Designing a nanobody against a CBS domain protein

The target is a CBS domain protein from Rhodospirillales, possibly one domain of a longer chain. The binding site is a helical stretch and its adjoining loop, where small and hydrophobic side chains sit among charged ones.

Target sequence: MRVAEIMTRDVHFLSPDASVQQAARLMAELDVGALPVGEAADLRGILTDRDVLIRVVAQGRDPATTPVAAVMSSDVLTCTGEEPVEAVLLRMESRQVRRVPVLEEGRVVGMLGARAILAVAGKAAADDGGPGGRGPLR

Starting nanobody: EVQLVESGGGLVQAGGSLRLSCVASGILVKDHVMAWYRQPPGNERDWVATIGPRRSVYADSVKGRFTVSRDNAKNTLYLQMNSLEPEDTATYYCWDTELGIWGQGTLVTVSS

Computed backbone of the complex, before any changes:
């Protein structure tokens, strides 16, 4: 199974100039733990809910005045639509990320979540009788 | 400069075994998610296996026959190929998934 078959195509971006508070509100509204920063043709970074906890809340920074660019990760793990989902999951585990942008010719065309990968893997392994589909990667 | 150099390819009869090596320089293989791909004659590159920090994953066509591993002291990635079939004939490439860098490839030919 390839990334393009299960990726989310409706991608929402954060402005680098948005506040961390705005970013957290958008994560809550979309029920996602990570959002790309920039634009489809200009991916600048990624911000996760863990980044907000560690780099803003734990550091005593004000989310309302801290810009996304100040706390985002600029070294973004990405993949392509042609990659096997199992191979991408291993890369996500190695980097401890749960969502990755999907690129085609330098443009973000989707987002891949670990939850979507595990749902497919859980369906393929449904006959093994695993206790639940609620893995640690959500 | 990062380089990946594959070796160990050759001609083998069906049912035989080969071990491919990929020697890395400029990176530590223990720190990167590494993969093997293969390109059958006249076809596109197909994924074979990926080795992560805690486990490895395999394409269905090689599962149970191929094993990916690494030797961190030698900075080398391995692909052990058992029960080889003519359909396994291809040029095999080592790939650094983090940097997007390919080796030059090593040819495996499986005769019946």
């Amino acid at each position: 199974m390839r990334v393009a078959e299960i990726m989310t195509r409706d991608v929402h971006f954060l402005s680098p100039d948005a506040s961390v508070q705005q970013a957290a509100r958008l994560m809550a509204e979309l029920d996602v733990g990570a959002l790309p920063v920039g634009e489809a043709a200009d991916l600048r970074g990624i911000l996760t809910d863990r980044d907000v906890l560690i780099r803003v809340v734990a550091q005593g920074r004000d989310p309302a005045t801290t810009p996304v660019a100040a706390v985002m990760s600029s070294d973004v793990l990405t993949c392509t639509g042609e990659e096997p989902v199992e191979a991408v999951l291993l890369r996500m585990e190695s980097r401890q990320v749960r969502r990755v942008p999907v690129l085609e010719e330098g443009r973000v065309v989707g987002m891949l979540g670990a939850r979507a990968i595990l749902a497919v893997a859980g369906k393929a392994a449904a006959d093994d009788g695993g206790p639940g589909g609620r893995g640690p990667l959500r | 400069e990062v380089q990946l150099v594959e070796s160990g390819g050759g001609l083998v009869q069906a049912g035989g075994s080969l071990r491919l090596s990929c020697v890395a320089s400029g990176i530590l293989v223990k720190d990167h998610v590494m993969a093997w791909y293969r390109q059958p004659p006249g076809n596109e590159r197909d994924w074979v296996a990926t080795i992560g920090p805690r486990r490895s994953v395999y394409a269905d066509s090689v599962k149970g026959r191929f094993t990916v591993s690494r030797d961190n002291a030698k900075n080398t990635l391995y692909l052990q190929m058992n029960s080889l079939e003519p359909e396994d004939t291809a040029t095999y490439y080592c790939w650094d998934t983090e940097l997007g860098i390919w080796g030059q490839g090593t040819l495996v030919t499986v005769s019946s």

Residues are numbered sequentially along each chain, not by an antibody scheme. All structures and effects here come from computation, not experiment. Each variant is built on the working design, the best one so far, and compared with it.

1. Problem: In the binder's CDR2 loop, Arg55 rests on target Leu90 and forms a salt bridge with Glu93, while Ser56 grazes Leu90. Do R55L and S56E compromise predicted binding? Solution: Yes, severely, and the model finds no reliable pose. Leucine cannot form the salt bridge, and the new glutamate may repel Glu93.

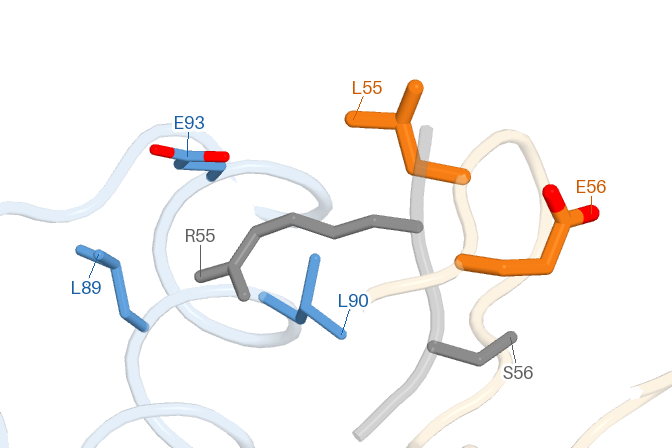
R55L and S56E near target Leu89, Leu90 and Glu93, with old side chains gray, new ones orange and target residues blue. Each close-up shows one of several predicted models, with close polar atoms joined by dashes; the description keeps to bonds found in a majority of the models.

2. Problem: Binder Thr50 packs against target Ala87 and Leu90, and binder Val57 against Glu86 and Leu90. With T50R and V57N, is the binder predicted to be less sticky? Solution: Yes, far less, with no dependable placement. A long, charged arginine and a polar asparagine probably suit this largely hydrophobic patch poorly.

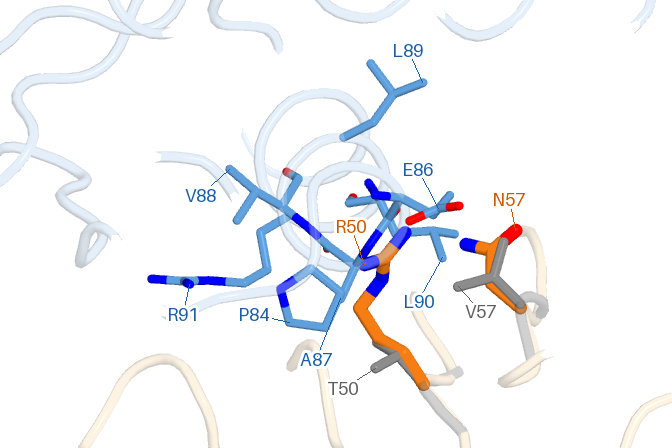
T50R and V57N overlaid on the earlier pose, near target Glu86, Ala87 and Leu90.

3. Problem: Binder Gly52 and Ser56 only brush target Leu90. Is the G52V, S56N variant expected to bind worse? Solution: Yes, much worse, and its pose is uncertain. Such light contacts explain little, though the loop may need glycine's small size or backbone freedom.

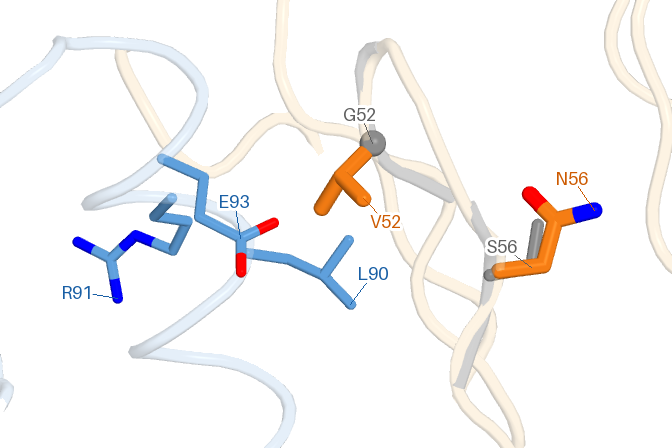
G52V and S56N overlaid on the earlier pose, near target Leu90, Arg91 and Glu93.

4. Problem: Binder Arg55 pairs with target Glu93, and Thr97 in CDR3 leans on target Arg91. How do R55K and T97S affect predicted affinity? Solution: It falls sharply, and no convincing complex forms. Both substitutions are conservative, but lysine lacks arginine's reach and serine lacks threonine's methyl group. Either could matter.

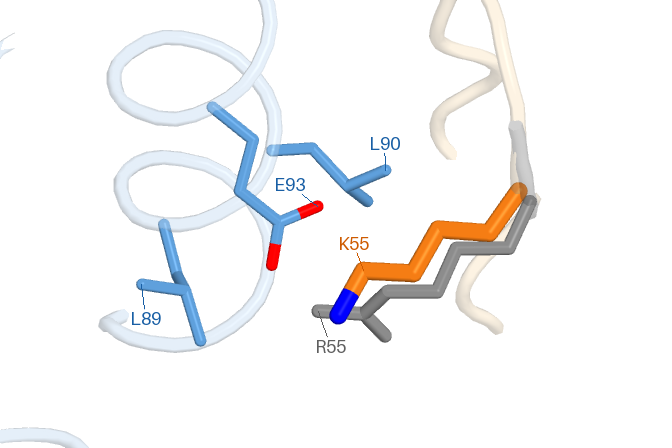
R55K overlaid on the earlier pose, near target Leu89, Leu90 and Glu93.

5. Problem: Val33 in the binder's CDR1 touches target Arg91, and Arg55 contacts target Leu90 and Glu93. Do V33T and R55H weaken modelled binding? Solution: Yes, greatly, leaving no trustworthy pose. Histidine is short and mostly uncharged, so it is probably a poor partner for Glu93. Threonine also puts a hydroxyl where valine had a methyl.

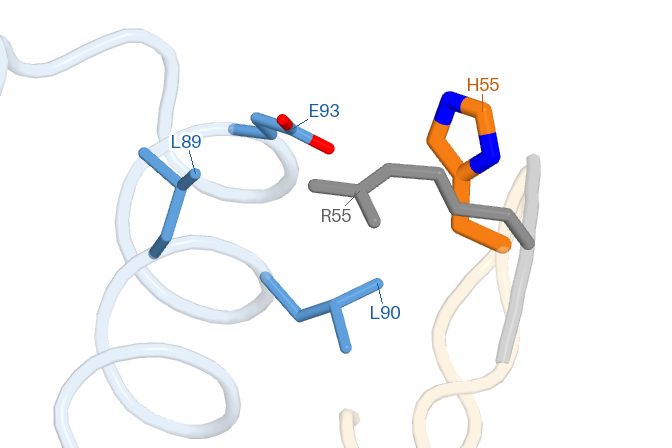
R55H overlaid on the earlier pose, near target Leu89, Leu90 and Glu93.

6. Problem: Binder Ser56 skims target Leu90, and Thr97 packs against target Arg91. Do S56Y and T97S make the binder less sticky in the model? Solution: Yes, far less, and it has no settled position. Arg55 is untouched here, so keeping it is not enough. Tyrosine's bulk or the lost methyl may be responsible.

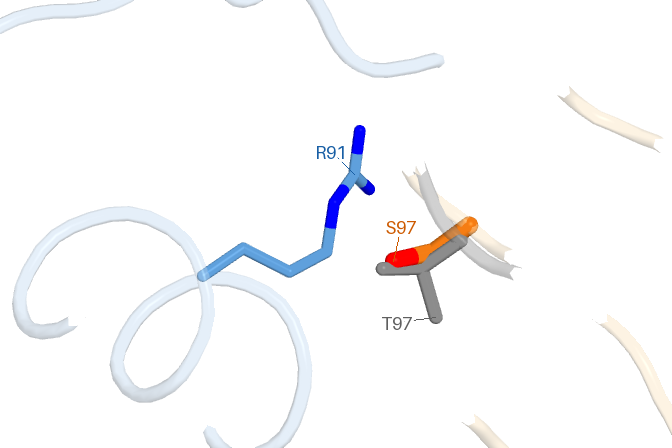
T97S overlaid on the earlier pose, beside target Arg91.

7. Problem: Binder Arg55 reaches target Leu90 and Glu93, while Thr97 meets target Arg91. Is the R55L, T97V variant predicted to bind worse? Solution: Yes, far worse, without a credible pose. Valine keeps threonine's shape, so the missing salt bridge is the more obvious suspect, though the lost hydroxyl could count too.

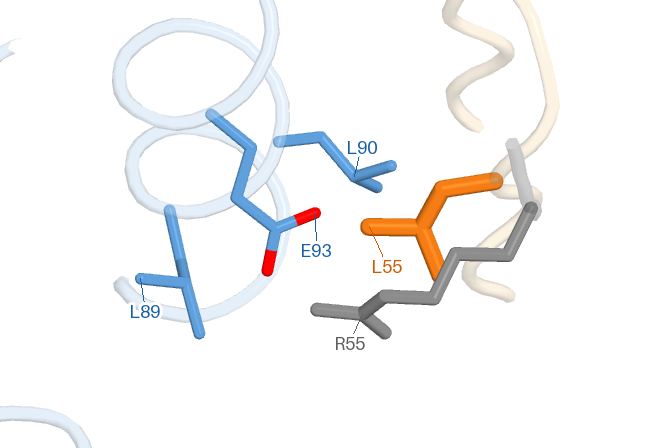
R55L overlaid on the earlier pose, near target Leu89, Leu90 and Glu93.

8. Problem: Pro53 in CDR2 rests on target Ser94, and Leu99 in CDR3 has no stable target contact. What do P53L and L99K do to predicted affinity? Solution: It increases, and both substitutions enter the working design. Leu53 still rests on Ser94, and Lys99 makes no lasting contact. Leucine may fit better or relax the loop, but the two effects cannot be separated.

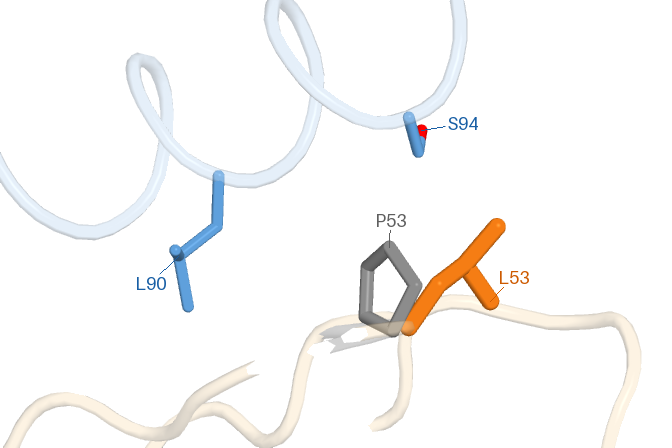
P53L near target Leu90 and Ser94.

9. Problem: Binder Arg55 and Val57 share target Leu90, and also touch Glu93 and Glu86 respectively. Do R55V and V57Y compromise predicted binding? Solution: Yes, badly, and the model cannot place the binder with confidence. The charge pair is no longer possible, and tyrosine may be too large for valine's spot.

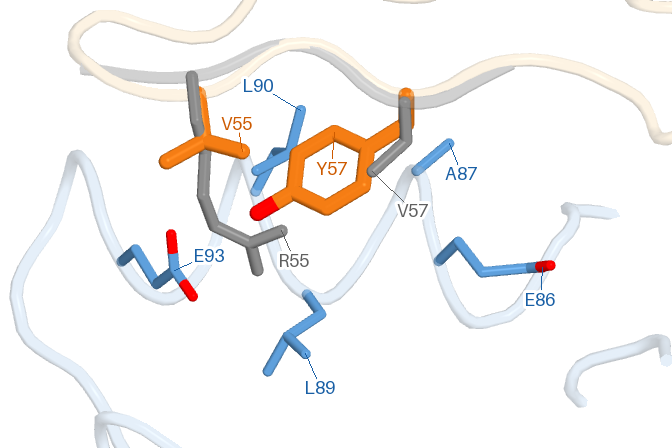
V57Y and R55V overlaid on the earlier pose, near target Glu86, Leu90 and Glu93.

10. Problem: Binder Ile51 lies at the edge of target Leu90, and Arg55 pairs with target Glu93. With I51T and R55E, is the binder expected to be less sticky? Solution: Yes, much less, with no reliable pose. Reversing the charge probably turns attraction to Glu93 into repulsion, and threonine may support the loop less well.

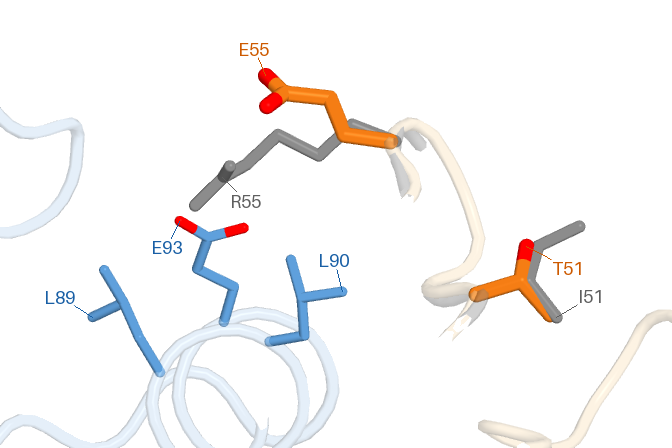
R55E and I51T overlaid on the earlier pose, near target Leu89, Leu90 and Glu93.

11. Problem: Binder Thr50 sits against target Ala87 and Leu90, and Gly52 just reaches Leu90. Is the T50D, G52A variant computed to bind worse? Solution: Yes, far worse, and no clear pose emerges. As with arginine earlier, a charge at position 50 may be costly to bury. Even alanine might crowd position 52.

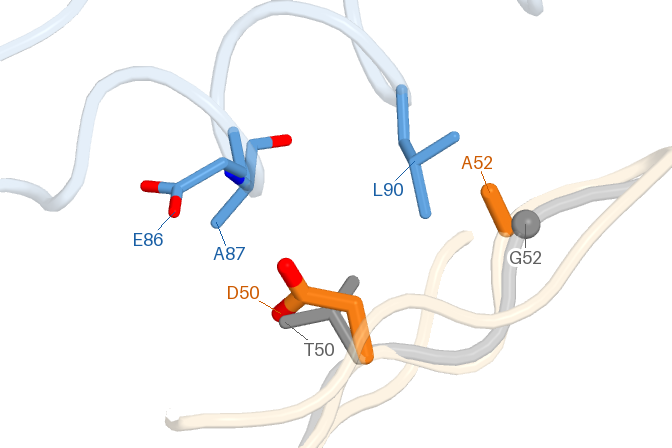
T50D and G52A overlaid on the earlier pose, near target Glu86, Ala87 and Leu90.

12. Problem: Binder Val33 packs against target Arg91, and Arg54 in CDR2 grazes target Glu93. How do V33Q and R54F change predicted affinity? Solution: It decreases. Gln33 keeps the Arg91 packing and hydrogen bonds to the backbone of target Ala87 and Arg91, while Phe54 lies against Glu93 and Ser94. However, the binder's framework Trp47 loses its contact with Ala87. The larger side chains may shift the binder enough to outweigh their new contacts.

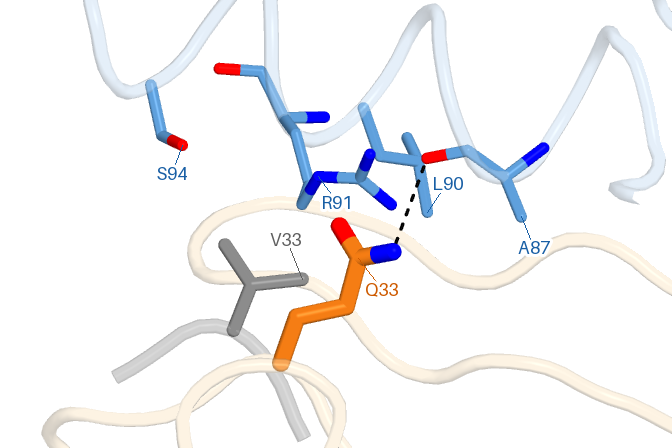
V33Q near target Ala87, Leu90, Arg91 and Ser94.

13. Problem: Binder Leu53 contacts target Ser94, and Arg55 contacts target Leu90 and Glu93. Do L53D and R55K impair modelled binding? Solution: Yes, severely, and the pose becomes unreliable. Aspartate puts a negative charge near Glu93, and lysine may again be an inadequate stand-in for arginine.

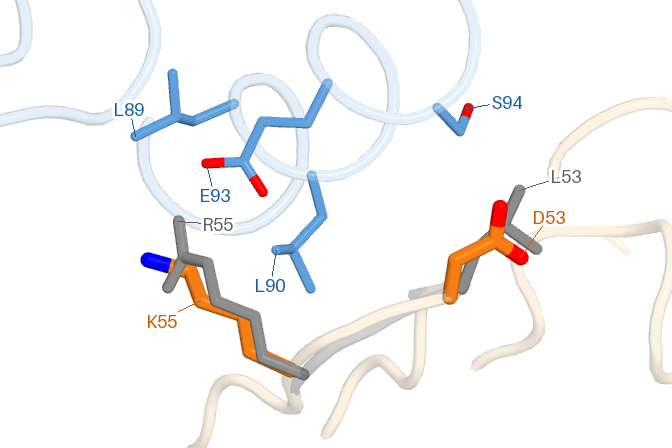
R55K and L53D overlaid on the earlier pose, near target Leu90, Glu93 and Ser94.

14. Problem: Neither Lys30 in CDR1 nor Lys99 in CDR3 steadily touches the target. With K30R and K99T, is the binder predicted to be less sticky? Solution: No, it is predicted to be stickier, and the working design takes both substitutions. Neither new residue makes a stable contact, so the contacts do not explain the gain.

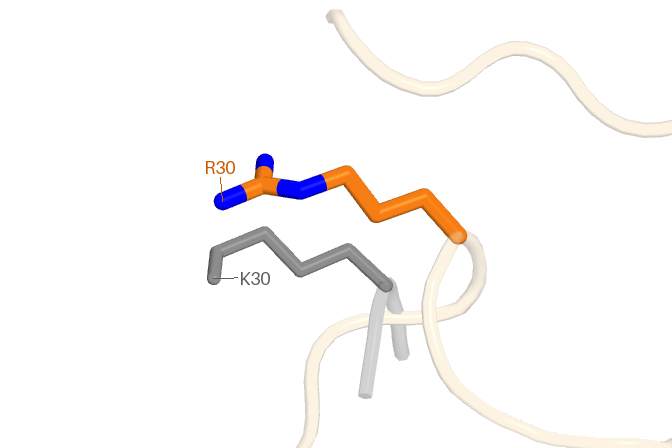
K30R, with no target residue close enough to draw.

15. Problem: Binder Arg55 pairs with target Glu93, and Val57 lies against target Glu86 and Leu90. Is the R55M, V57W variant expected to bind worse? Solution: Yes, much worse, with no dependable pose. Methionine offers length without charge, and tryptophan may overfill the space beside Leu90.

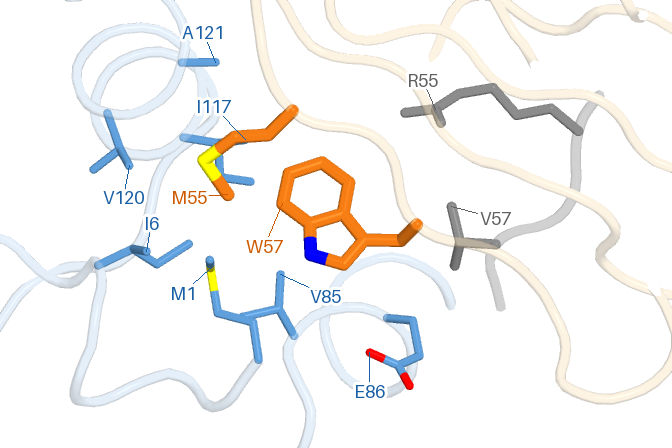
V57W and R55M, with target residues including Val85, Glu86, Ile117 and Val120.

16. Problem: Binder Leu53 rests on target Ser94, and Glu98 in CDR3 forms a salt bridge with target Arg95. What is the effect of L53S and E98Q on computed affinity? Solution: It drops steeply, and the placement is uncertain. Glutamine keeps glutamate's shape but not the charge that attracts Arg95. Serine also offers less packing surface than proline or leucine, so both may contribute.

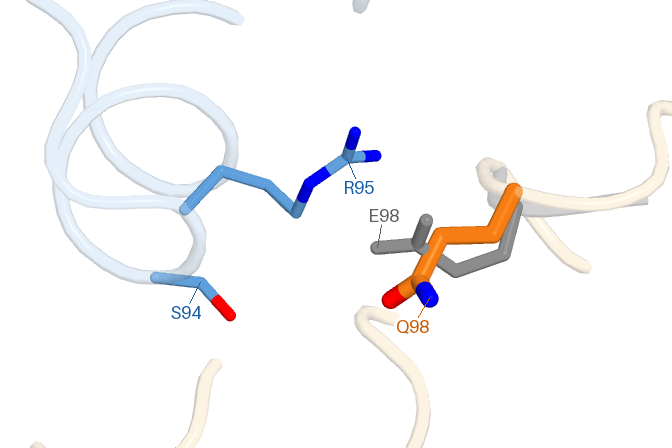
E98Q near target Ser94 and Arg95.

17. Problem: In the current working design, binder Arg54 and Gly100 have no consistent target contact. Do R54K and G100N compromise predicted binding? Solution: No, they strengthen it in the model, and both are kept. Neither new residue steadily touches the target, but binder Trp47 gains a contact with target Glu86, and Val57 gains one with Ala87. This suggests a small change in how the binder sits.

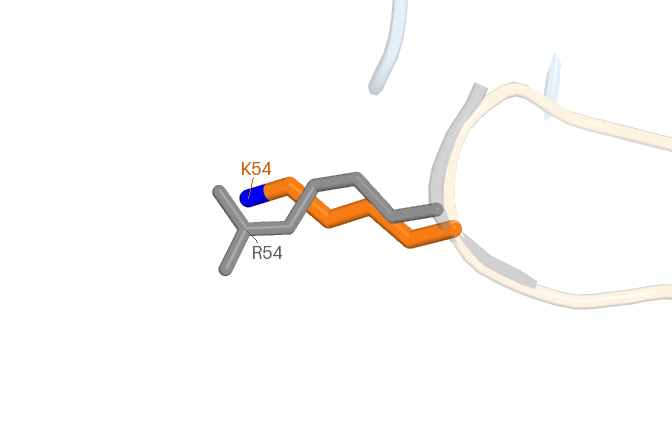
R54K, with no target residue close enough to draw.

18. Problem: Binder Ile51 brushes target Leu90, and Thr97 packs against target Arg91. With I51V and T97N, does predicted stickiness decline? Solution: Yes, greatly, and no convincing pose remains. Position 97 may need threonine's combination of branched shape and hydroxyl, which serine, valine and asparagine all lack. Trimming Ile51 could also unsettle CDR2.

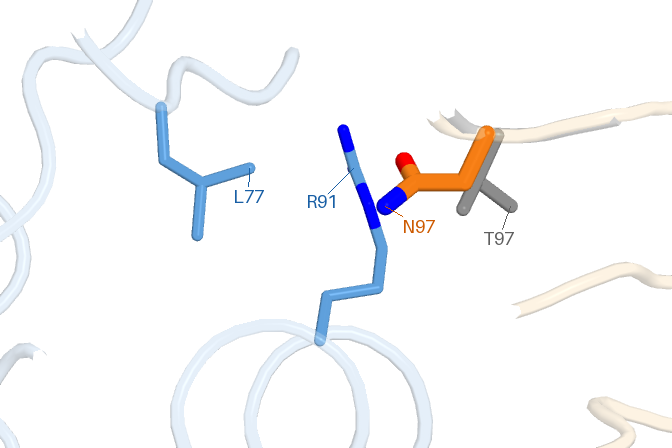
T97N overlaid on the earlier pose, near target Leu77 and Arg91.

The best design overall is variant 17, which differs from the start by K30R, P53L, R54K, L99T and G100N. It is predicted to bind far better than the starting nanobody, though confidence in its modelled interface is only moderate.

Final sequence: EVQLVESGGGLVQAGGSLRLSCVASGILVRDHVMAWYRQPPGNERDWVATIGLKRSVYADSVKGRFTVSRDNAKNTLYLQMNSLEPEDTATYYCWDTETNIWGQGTLVTVSS

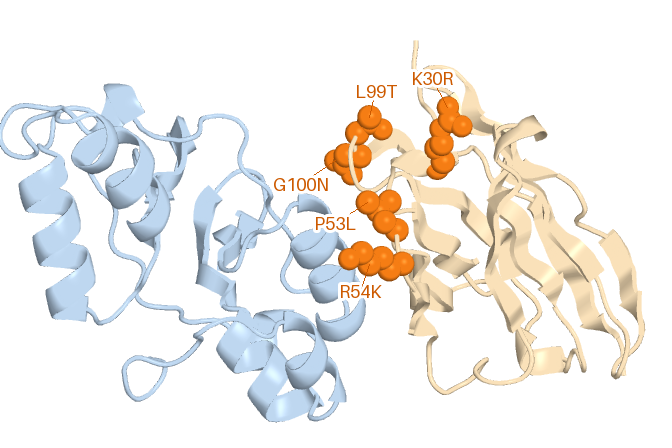
The final complex, with the target pale blue, the binder pale orange and side chains that differ from the start as orange spheres.

So what does this target want? The predictions favor compact, uncharged binder residues, Thr50 and Val57, against target Ala87 and Leu90, with Trp47 covering Pro84, Glu86 and Ala87. They favor small, branched Val33 and Thr97 against target Arg91, and a nonpolar leucine at position 53 against Ser94. Two salt bridges complete the interface: binder Arg55 with target Glu93, and binder Glu98 with target Arg95.

They disfavor replacing Arg55, even with lysine, neutralizing Glu98, putting charge at position 50, placing large rings at 57, or disturbing Ile51, Gly52 and Ser56. Since every variant changes two residues, these preferences are inferences. The predicted gains come from variants that leave this core intact and alter its margins, at positions 30, 53, 54, 99 and 100.